A phenylalanine hangs from the very end of our target, a DUF503 domain-containing protein from Eubacteriales. It lies in a loop beside a set of strands rich in small and aliphatic side chains, and an 87-residue helical minibinder is modelled against that surface. All the structures here are computed, and every verdict on binding is a prediction drawn from the modelled interface, with nothing measured.

Here is the target: MYIQAVKLTFKAEWVSSLKEKRMIVKGLISKASNKFNIAVAEVENQDIHTLITIGFCCISNSAVLCNSICDKVTDFLENNTDALLIETIREDDRLCESEF

And here is the starting binder: NKKKKKEEKIKVIEELIEKAKKKAKKDLEEVEKILLKALKHSDKELRILIKALLKLLRFFGFDKKSKESAVDFAIKLMELAIKKLKQ

Predicted structure:
């Protein structure tokens, strides 16, 4: 069983309030959660209305599939917002390599 | 029996989820305590999963204002592990 984690930071330059940002973040998280079997949440920068930092984690029996899902989730999040992806941090360590 | 071992692991994870829901609604540190306690009494394969969960919580960093979502995230991750064990 393989576990991979990604932390994405987006810059939403047009956003002028935390209320507006929270609606955008809630929508992104809901859409990603509905489309993929992942854990997903806003993990940092909650008080900064022009930054959105989303973390997600994928679990799979195949390392190749786990990487593919992480790539697809990243693309999905990018395509479902006007915010610009400015940073990607990936934990590429095999956190659980034995069949669990 | 491989099926029986999977069922035992699922039960342990379900207990951890229930403890997290009851004791750690807004406190990530309490989730970490629950996981660390379970680590001492788990078999090798379950210990590997619990260590991975602890590492992920530290990787994401969850700030003070994220603590409720961090607990929900940890619970969701444990639920995903159960799904994979049942496949």
């Amino acid at each position: 069983m393989y576990i991979q984690a990604v932390k994405l930071t987006f810059k939403a330059e047009w956003v002028s309030s935390l209320k507006e940002k929270r609606m955008i973040v809630k929508g992104l998280i809901s859409k990603a959660s509905n489309k993929f079997n992942i854990a997903v949440a806003e993990v940092e920068n909650q008080d900064i209305h022009t930054l959105i930092t989303i973390g997600f984690c994928c679990i799979s029996n195949s390392a190749v599939l786990c990487n593919s899902i992480c790539d697809k989730v990243t693309d999905f999040l990018e395509n479902n917002t006007d915010a610009l992806l400015i940073e990607t941090i990936r934990e590429d360590d095999r956190l659980c390599e034995s069949e669990f | 029996n491989k099926k029986k071992k999977k069922e035992e692991k699922i039960k342990v994870i379900e207990e951890l989820i229930e403890k997290a829901k009851k004791k750690a609604k807004k406190d990530l540190e309490e989730v970490e305590k629950i996981l660390l306690k379970a680590l001492k009494h788990s078999d090798k394969e379950l210990r590997i999963l619990i260590k991975a969960l602890l590492k992920l919580l530290r990787f994401f960093g969850f700030d003070k204002k994220s603590k409720e979502s961090a607990v929900d995230f940890a619970i969701k991750l444990m639920e995903l592990a159960i799904k994979k064990l049942k496949q």

The binder's third and fourth helices lie across the target's strands, while the loop joining them reaches the target's V43, Q46 and D47. Each round makes a mutation in the running best, initially this starting binder.

We begin with K84A, in helix 4, where the lysine rests against the target's I59. Our calculations indicate that the mutation favors complex formation. The alanine touches the target's M1, and its backbone hydrogen-bonds to N61, although binder residues 55 and 56 lose contact with the target's L95. Removing a long, charged side chain may let this end of the helix settle closer. We carry K84A forward.

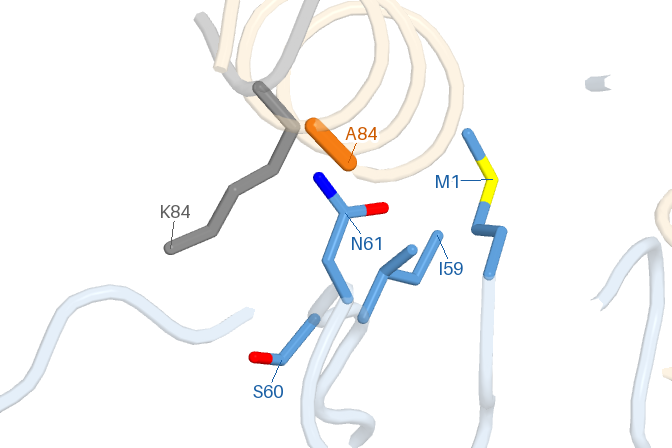
K84A beside target residues M1, I59 and N61, with the old side chain in gray, the new one in orange and the target's residues in blue. Each close-up shows one of several predicted models, with close polar atoms joined by dashes; a bond that most other predictions lack is treated as absent in the text.

Next is Q87M, at the binder's tip, where the glutamine only grazes the target's N61. Predicted binding is on par with that of the running best. Methionine makes the same glancing contact, so its added hydrophobicity probably has nothing to work on. We keep the glutamine.

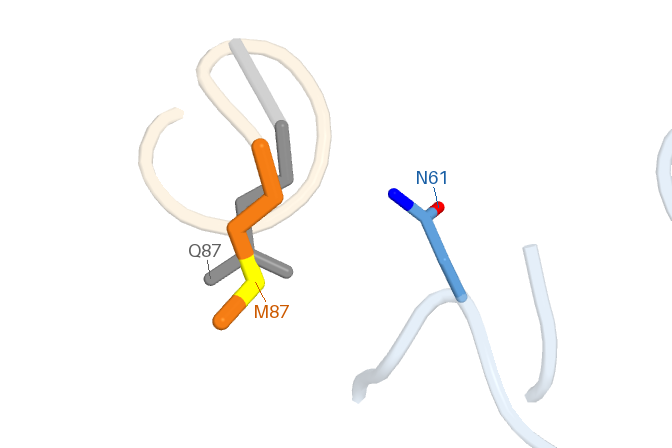
Q87M beside the target's N61.

F60M takes us to helix 3, where the ring sits on the target's A5, V43, G55, F56 and C57. It yields a binder predicted to grip more firmly. Methionine keeps all those partners but C57. Nearby, the binder's F59 gains the target's V6 and R90, and its F62 gains A41, though a salt bridge to the target's D93 and a contact with A39 go. A slimmer, flexible side chain plausibly lets the neighboring rings seat better. The running best becomes K84A+F60M.

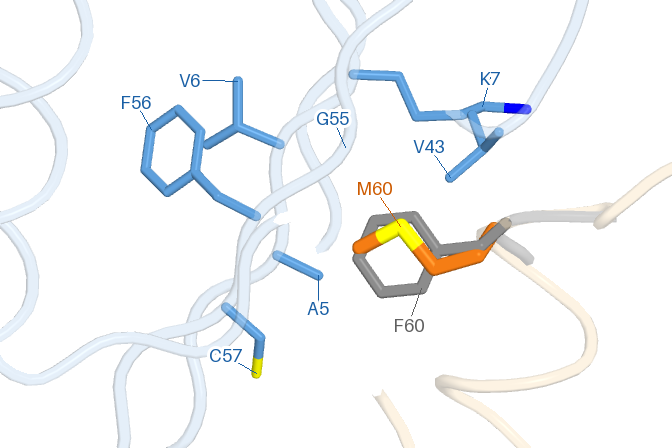
F60M with target residues A5, V43, G55, F56 and C57.

Now consider F73L. This helix 4 phenylalanine covers the target's A39, V40 and A41. The calculations indicate that leucine strongly disfavors complex formation. It touches the same three residues, but contacts elsewhere drop away, including the binder's F62 on the target's A41. Such small target residues probably leave a flat patch that a broad ring covers more fully. Phenylalanine stays.

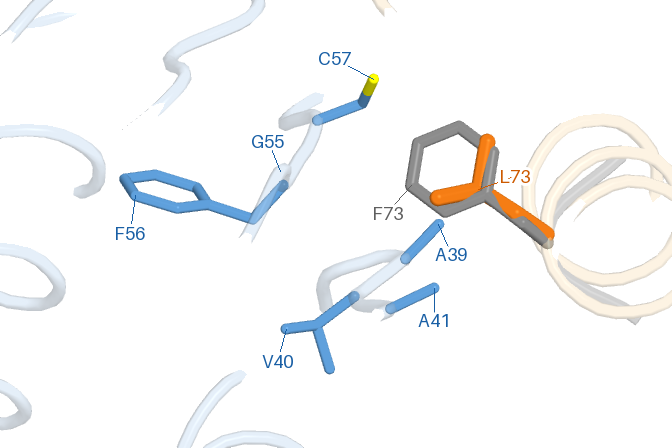
F73L over target residues A39, V40 and A41.

In the connecting loop we try D63N, where the aspartate shares a backbone-to-backbone hydrogen bond with the target's V43. This variant's computed binding matches that of the running best. Asparagine bonds to the target's Q46 instead, while the binder's S66 loses its own bond to that residue. It looks like an even exchange of polar contacts, and we leave it aside.

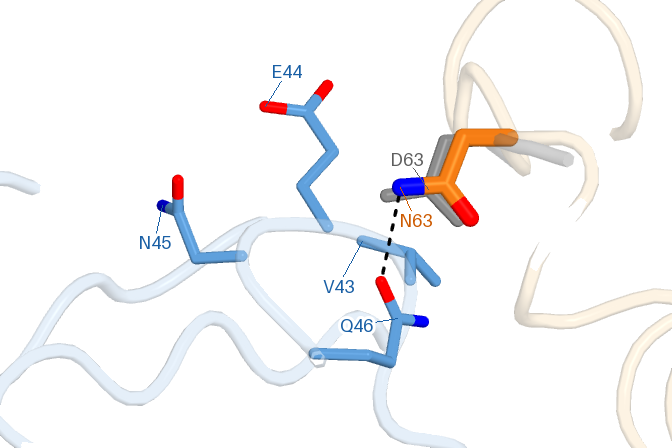
D63N beside the target's V43 through Q46.

K44P changes a helix 3 lysine that has no lasting contact with the target. The resulting binder is expected to hold on about as firmly. Proline makes no lasting contact either. It often disrupts helices, but any such cost here does not show in the predicted binding. The lysine remains.

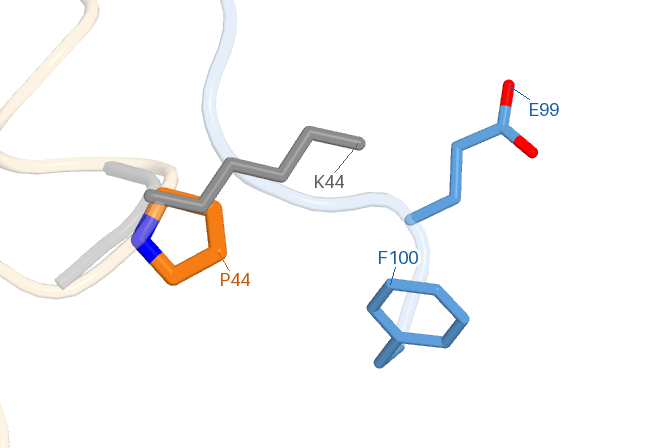
K44P with the target's E99 and F100.

With D63G we return to the aspartate whose backbone pairs with the target's V43. The model finds this mutation neutral toward complex formation. Glycine preserves the bond with no side chain at all, suggesting that the carboxylate contributes little. The running best is unchanged.

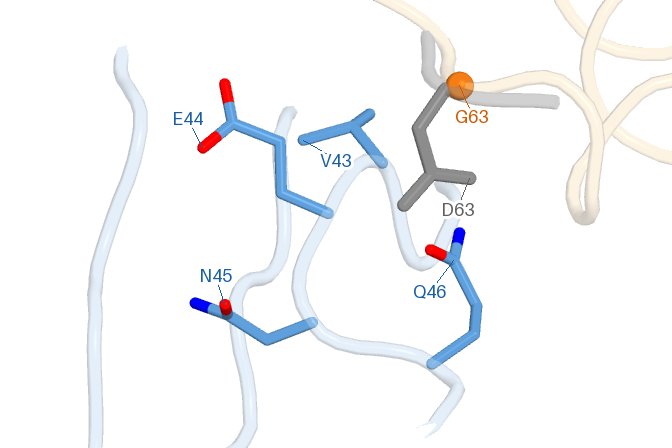
D63G beside the target's V43 through Q46.

A81T, in helix 4, replaces an alanine that just brushes the target's M1 and I59. Binding is predicted to be level with that of the running best. Threonine sits more fully against M1, while the binder's F59 slips off the target's V6. There seems to be room for the extra bulk but no net reward, so we keep alanine.

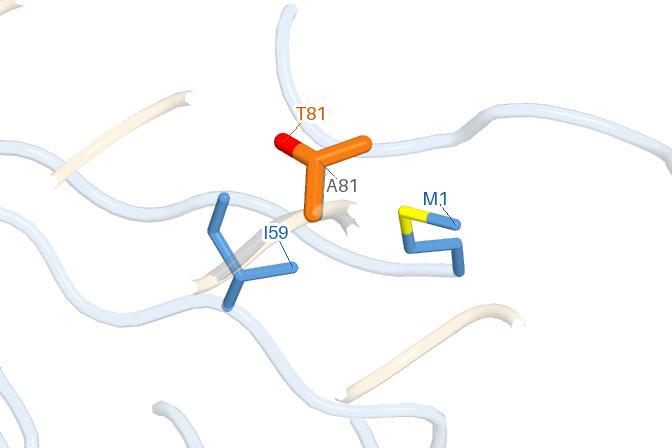
A81T with the target's M1 and I59.

Back in helix 3, L56V alters a leucine lying on the target's I3 and C57. It yields a binder with a firmer predicted grip. Valine keeps C57 and trades I3 for A5, and the binder's K55 regains its salt bridge with the target's D93. The shorter side chain may let the helix fit the strands more snugly. The running best is now K84A+F60M+L56V.

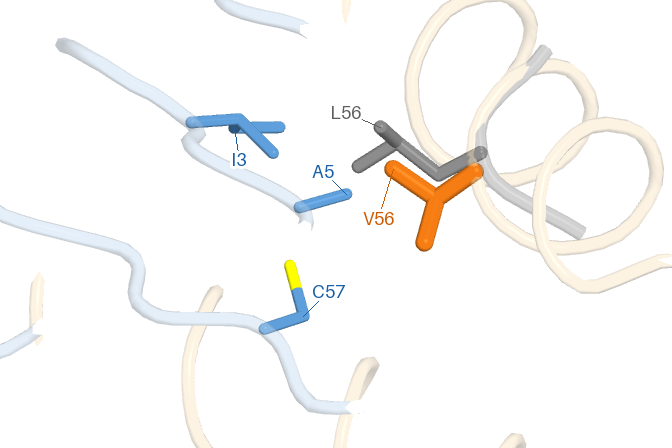
L56V among target residues I3, A5 and C57.

K76R involves a helix 4 lysine that hydrogen-bonds to the target's N37 and leans on I38 and A39. Our calculations show little effect on complex formation. Arginine retains the contacts with N37 and A39 and bonds to the backbone of I38. Either long, basic side chain appears able to do this job, and lysine stays.

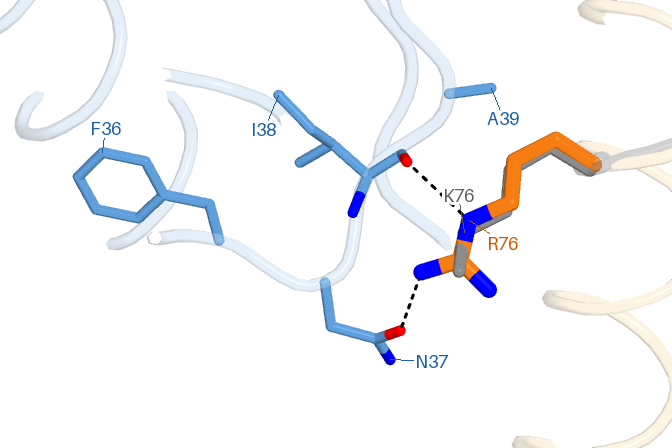
K76R beside target residues N37, I38 and A39.

Further along that helix comes K83Q, where the lysine hardly reaches the target's N37. The variant's modelled binding is much the same as that of the running best. Glutamine does form a hydrogen bond with N37, but at an exposed edge such a bond may merely replace one with water. We do not adopt it.

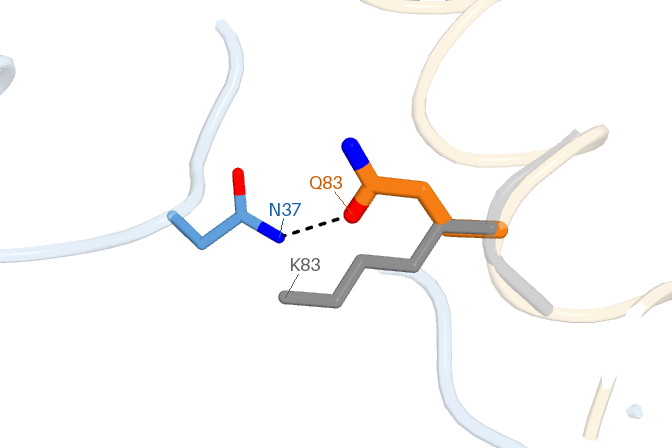
K83Q beside the target's N37.

S66Q changes a loop serine that hydrogen-bonds to the target's Q46 and to the backbone of V43. This binder is predicted to grip just as firmly. Glutamine gives up both bonds and simply rests against Q46, which suggests those bonds are replaceable. We retain the serine.

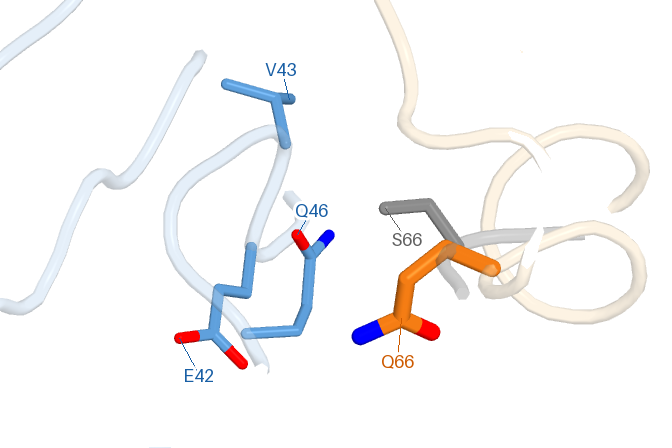
S66Q with the target's V43 and Q46.

In L77M, the helix 4 leucine starts out against the target's C57 and I59. The calculations indicate a neutral effect on complex formation. Methionine keeps only C57, while the binder's F73 also picks up C57 and its L80 loses the target's A39. Hydrophobic packing seems to be reshuffled without gain, so leucine remains.

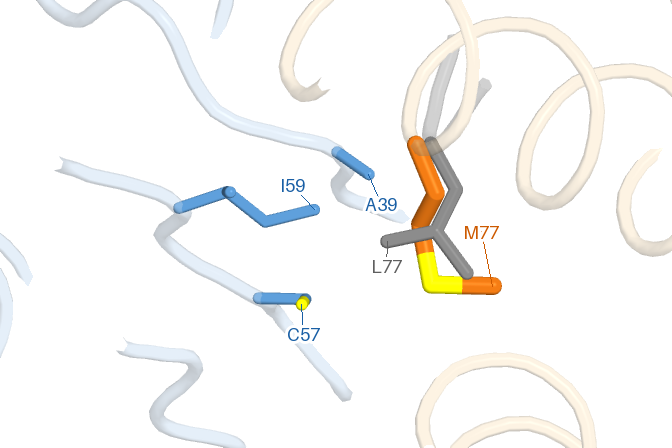
L77M with target residues A39, C57 and I59.

S69N, also in helix 4, replaces a serine that skims the target's A41 and E42. Its predicted binding is comparable to that of the running best. Asparagine hydrogen-bonds to the target's Q46 and the backbone of E42, and the binder's loop gains polar contacts, but its F62 leaves the target's A41. The new bonds may only offset lost packing and displaced water. Serine stays.

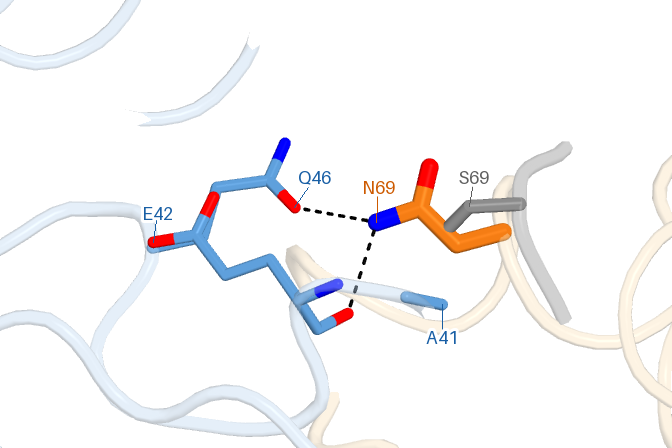
S69N beside target residues A41, E42 and Q46.

M60F puts a ring back where methionine now lies on the target's A5, V43, G55 and F56. It yields a binder predicted to grip less firmly. Phenylalanine touches all of these plus V6 and K7, but the binder's F59 loses the target's V6 and R90 and its backbone hydrogen bond to K7. The larger residue apparently gains contacts at its neighbor's expense, which agrees with the earlier swap in the other direction. We keep methionine.

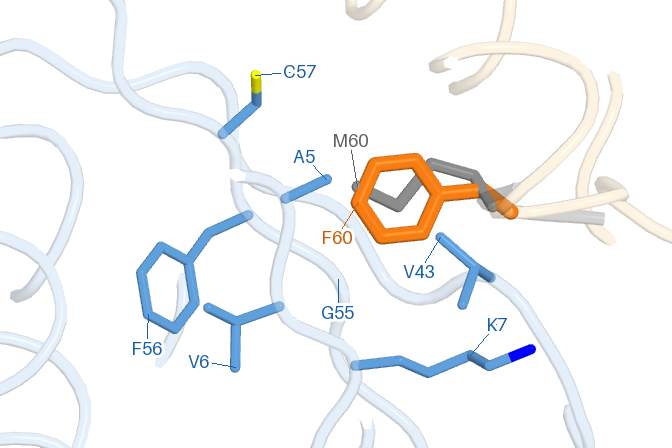
M60F with target residues A5, V6, K7, V43, G55 and F56.

F73I revisits the ring that now spans the target's A39, V40, A41 and F56. Our calculations indicate that complex formation is heavily disfavored. Isoleucine misses F56, and the binder's M60 and F62 lose the target's A5 and A41, respectively. As with leucine, hydrophobicity alone seems insufficient, and the ring may help position the surrounding side chains. The mutation is dropped.

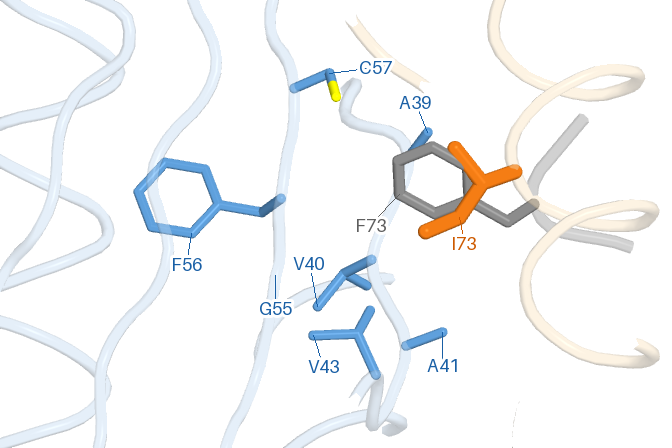
F73I over target residues A39, V40, A41 and F56.

F73S puts a small, polar residue in place of that same ring over the target's A39 to A41 and F56. Predicted binding is far weaker than that of the running best. Serine hydrogen-bonds to the backbone of the target's V40, but the ring's packing is gone, as is the binder loop's backbone bond between D63 and the target's V43. All three substitutions point to a need for the ring's broad surface, so it stays.

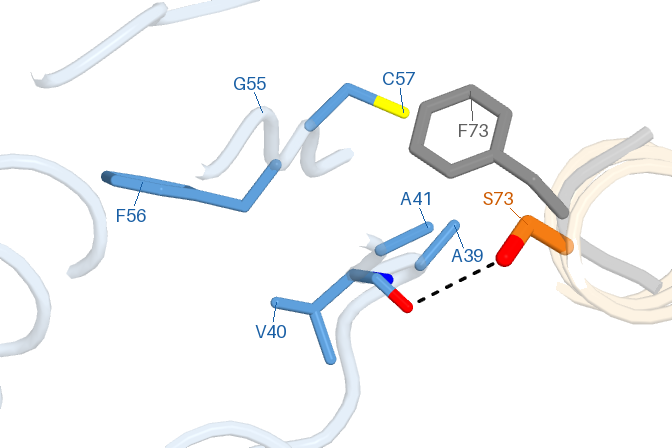
F73S over target residues A39, V40, A41 and F56.

D63A again replaces the loop aspartate that pairs with the backbone of the target's V43. The expected grip is about as firm as before. Alanine keeps that bond, while the binder's K65 and S66 let go of the target's Q46. With asparagine and glycine also tolerated, side-chain identity seems to matter little here, and we keep the aspartate.

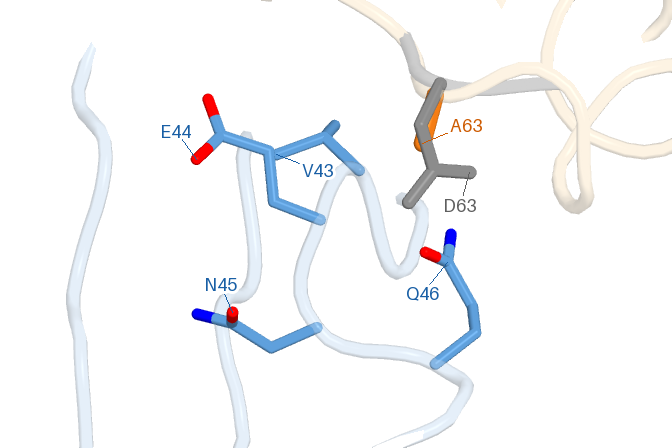
D63A beside the target's V43 through Q46.

The best design overall is therefore K84A+F60M+L56V. It is predicted to bind far better than the starting binder, and its interface is modelled with confidence.

Here is its sequence: NKKKKKEEKIKVIEELIEKAKKKAKKDLEEVEKILLKALKHSDKELRILIKALLKVLRFMGFDKKSKESAVDFAIKLMELAIKALKQ

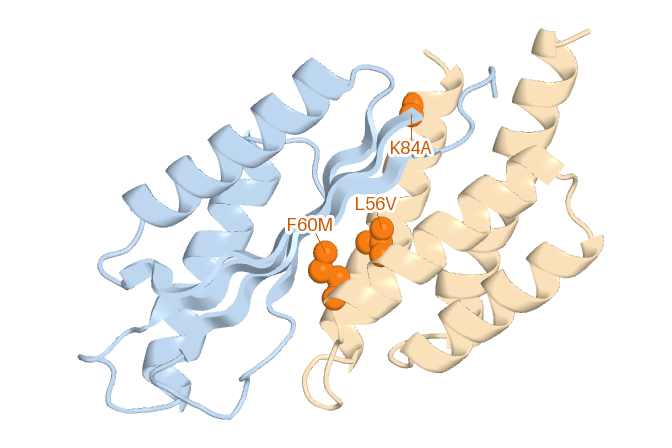
The whole final complex, with the target in pale blue, the binder in pale orange and the side chains that differ from the start as orange spheres.

So what does this target want from a binder? The predictions favor a closely fitted hydrophobic face across its strands. Above all, they favor phenylalanine at binder position 73, over the target's A39 to A41 and F56. Around it they prefer modest side chains: flexible methionine at 60 against the target's A5, V43 and G55, valine at 56 against A5 and C57, and alanine at 84 near M1 and N61. At 77, leucine or methionine will serve.

The modelled interface also relies on the binder's F59, F62 and L80, on K55 pairing with the target's E91 and D93, and on L49 and L85 meeting that terminal F100, though no round tests those positions directly. Extra hydrogen bonds around the target's N37 and Q46 bring no clear predicted gain. What the predictions warn against is replacing the ring at 73 with an aliphatic or small polar residue, or returning to the bulkier side chains at 56, 60 and 84.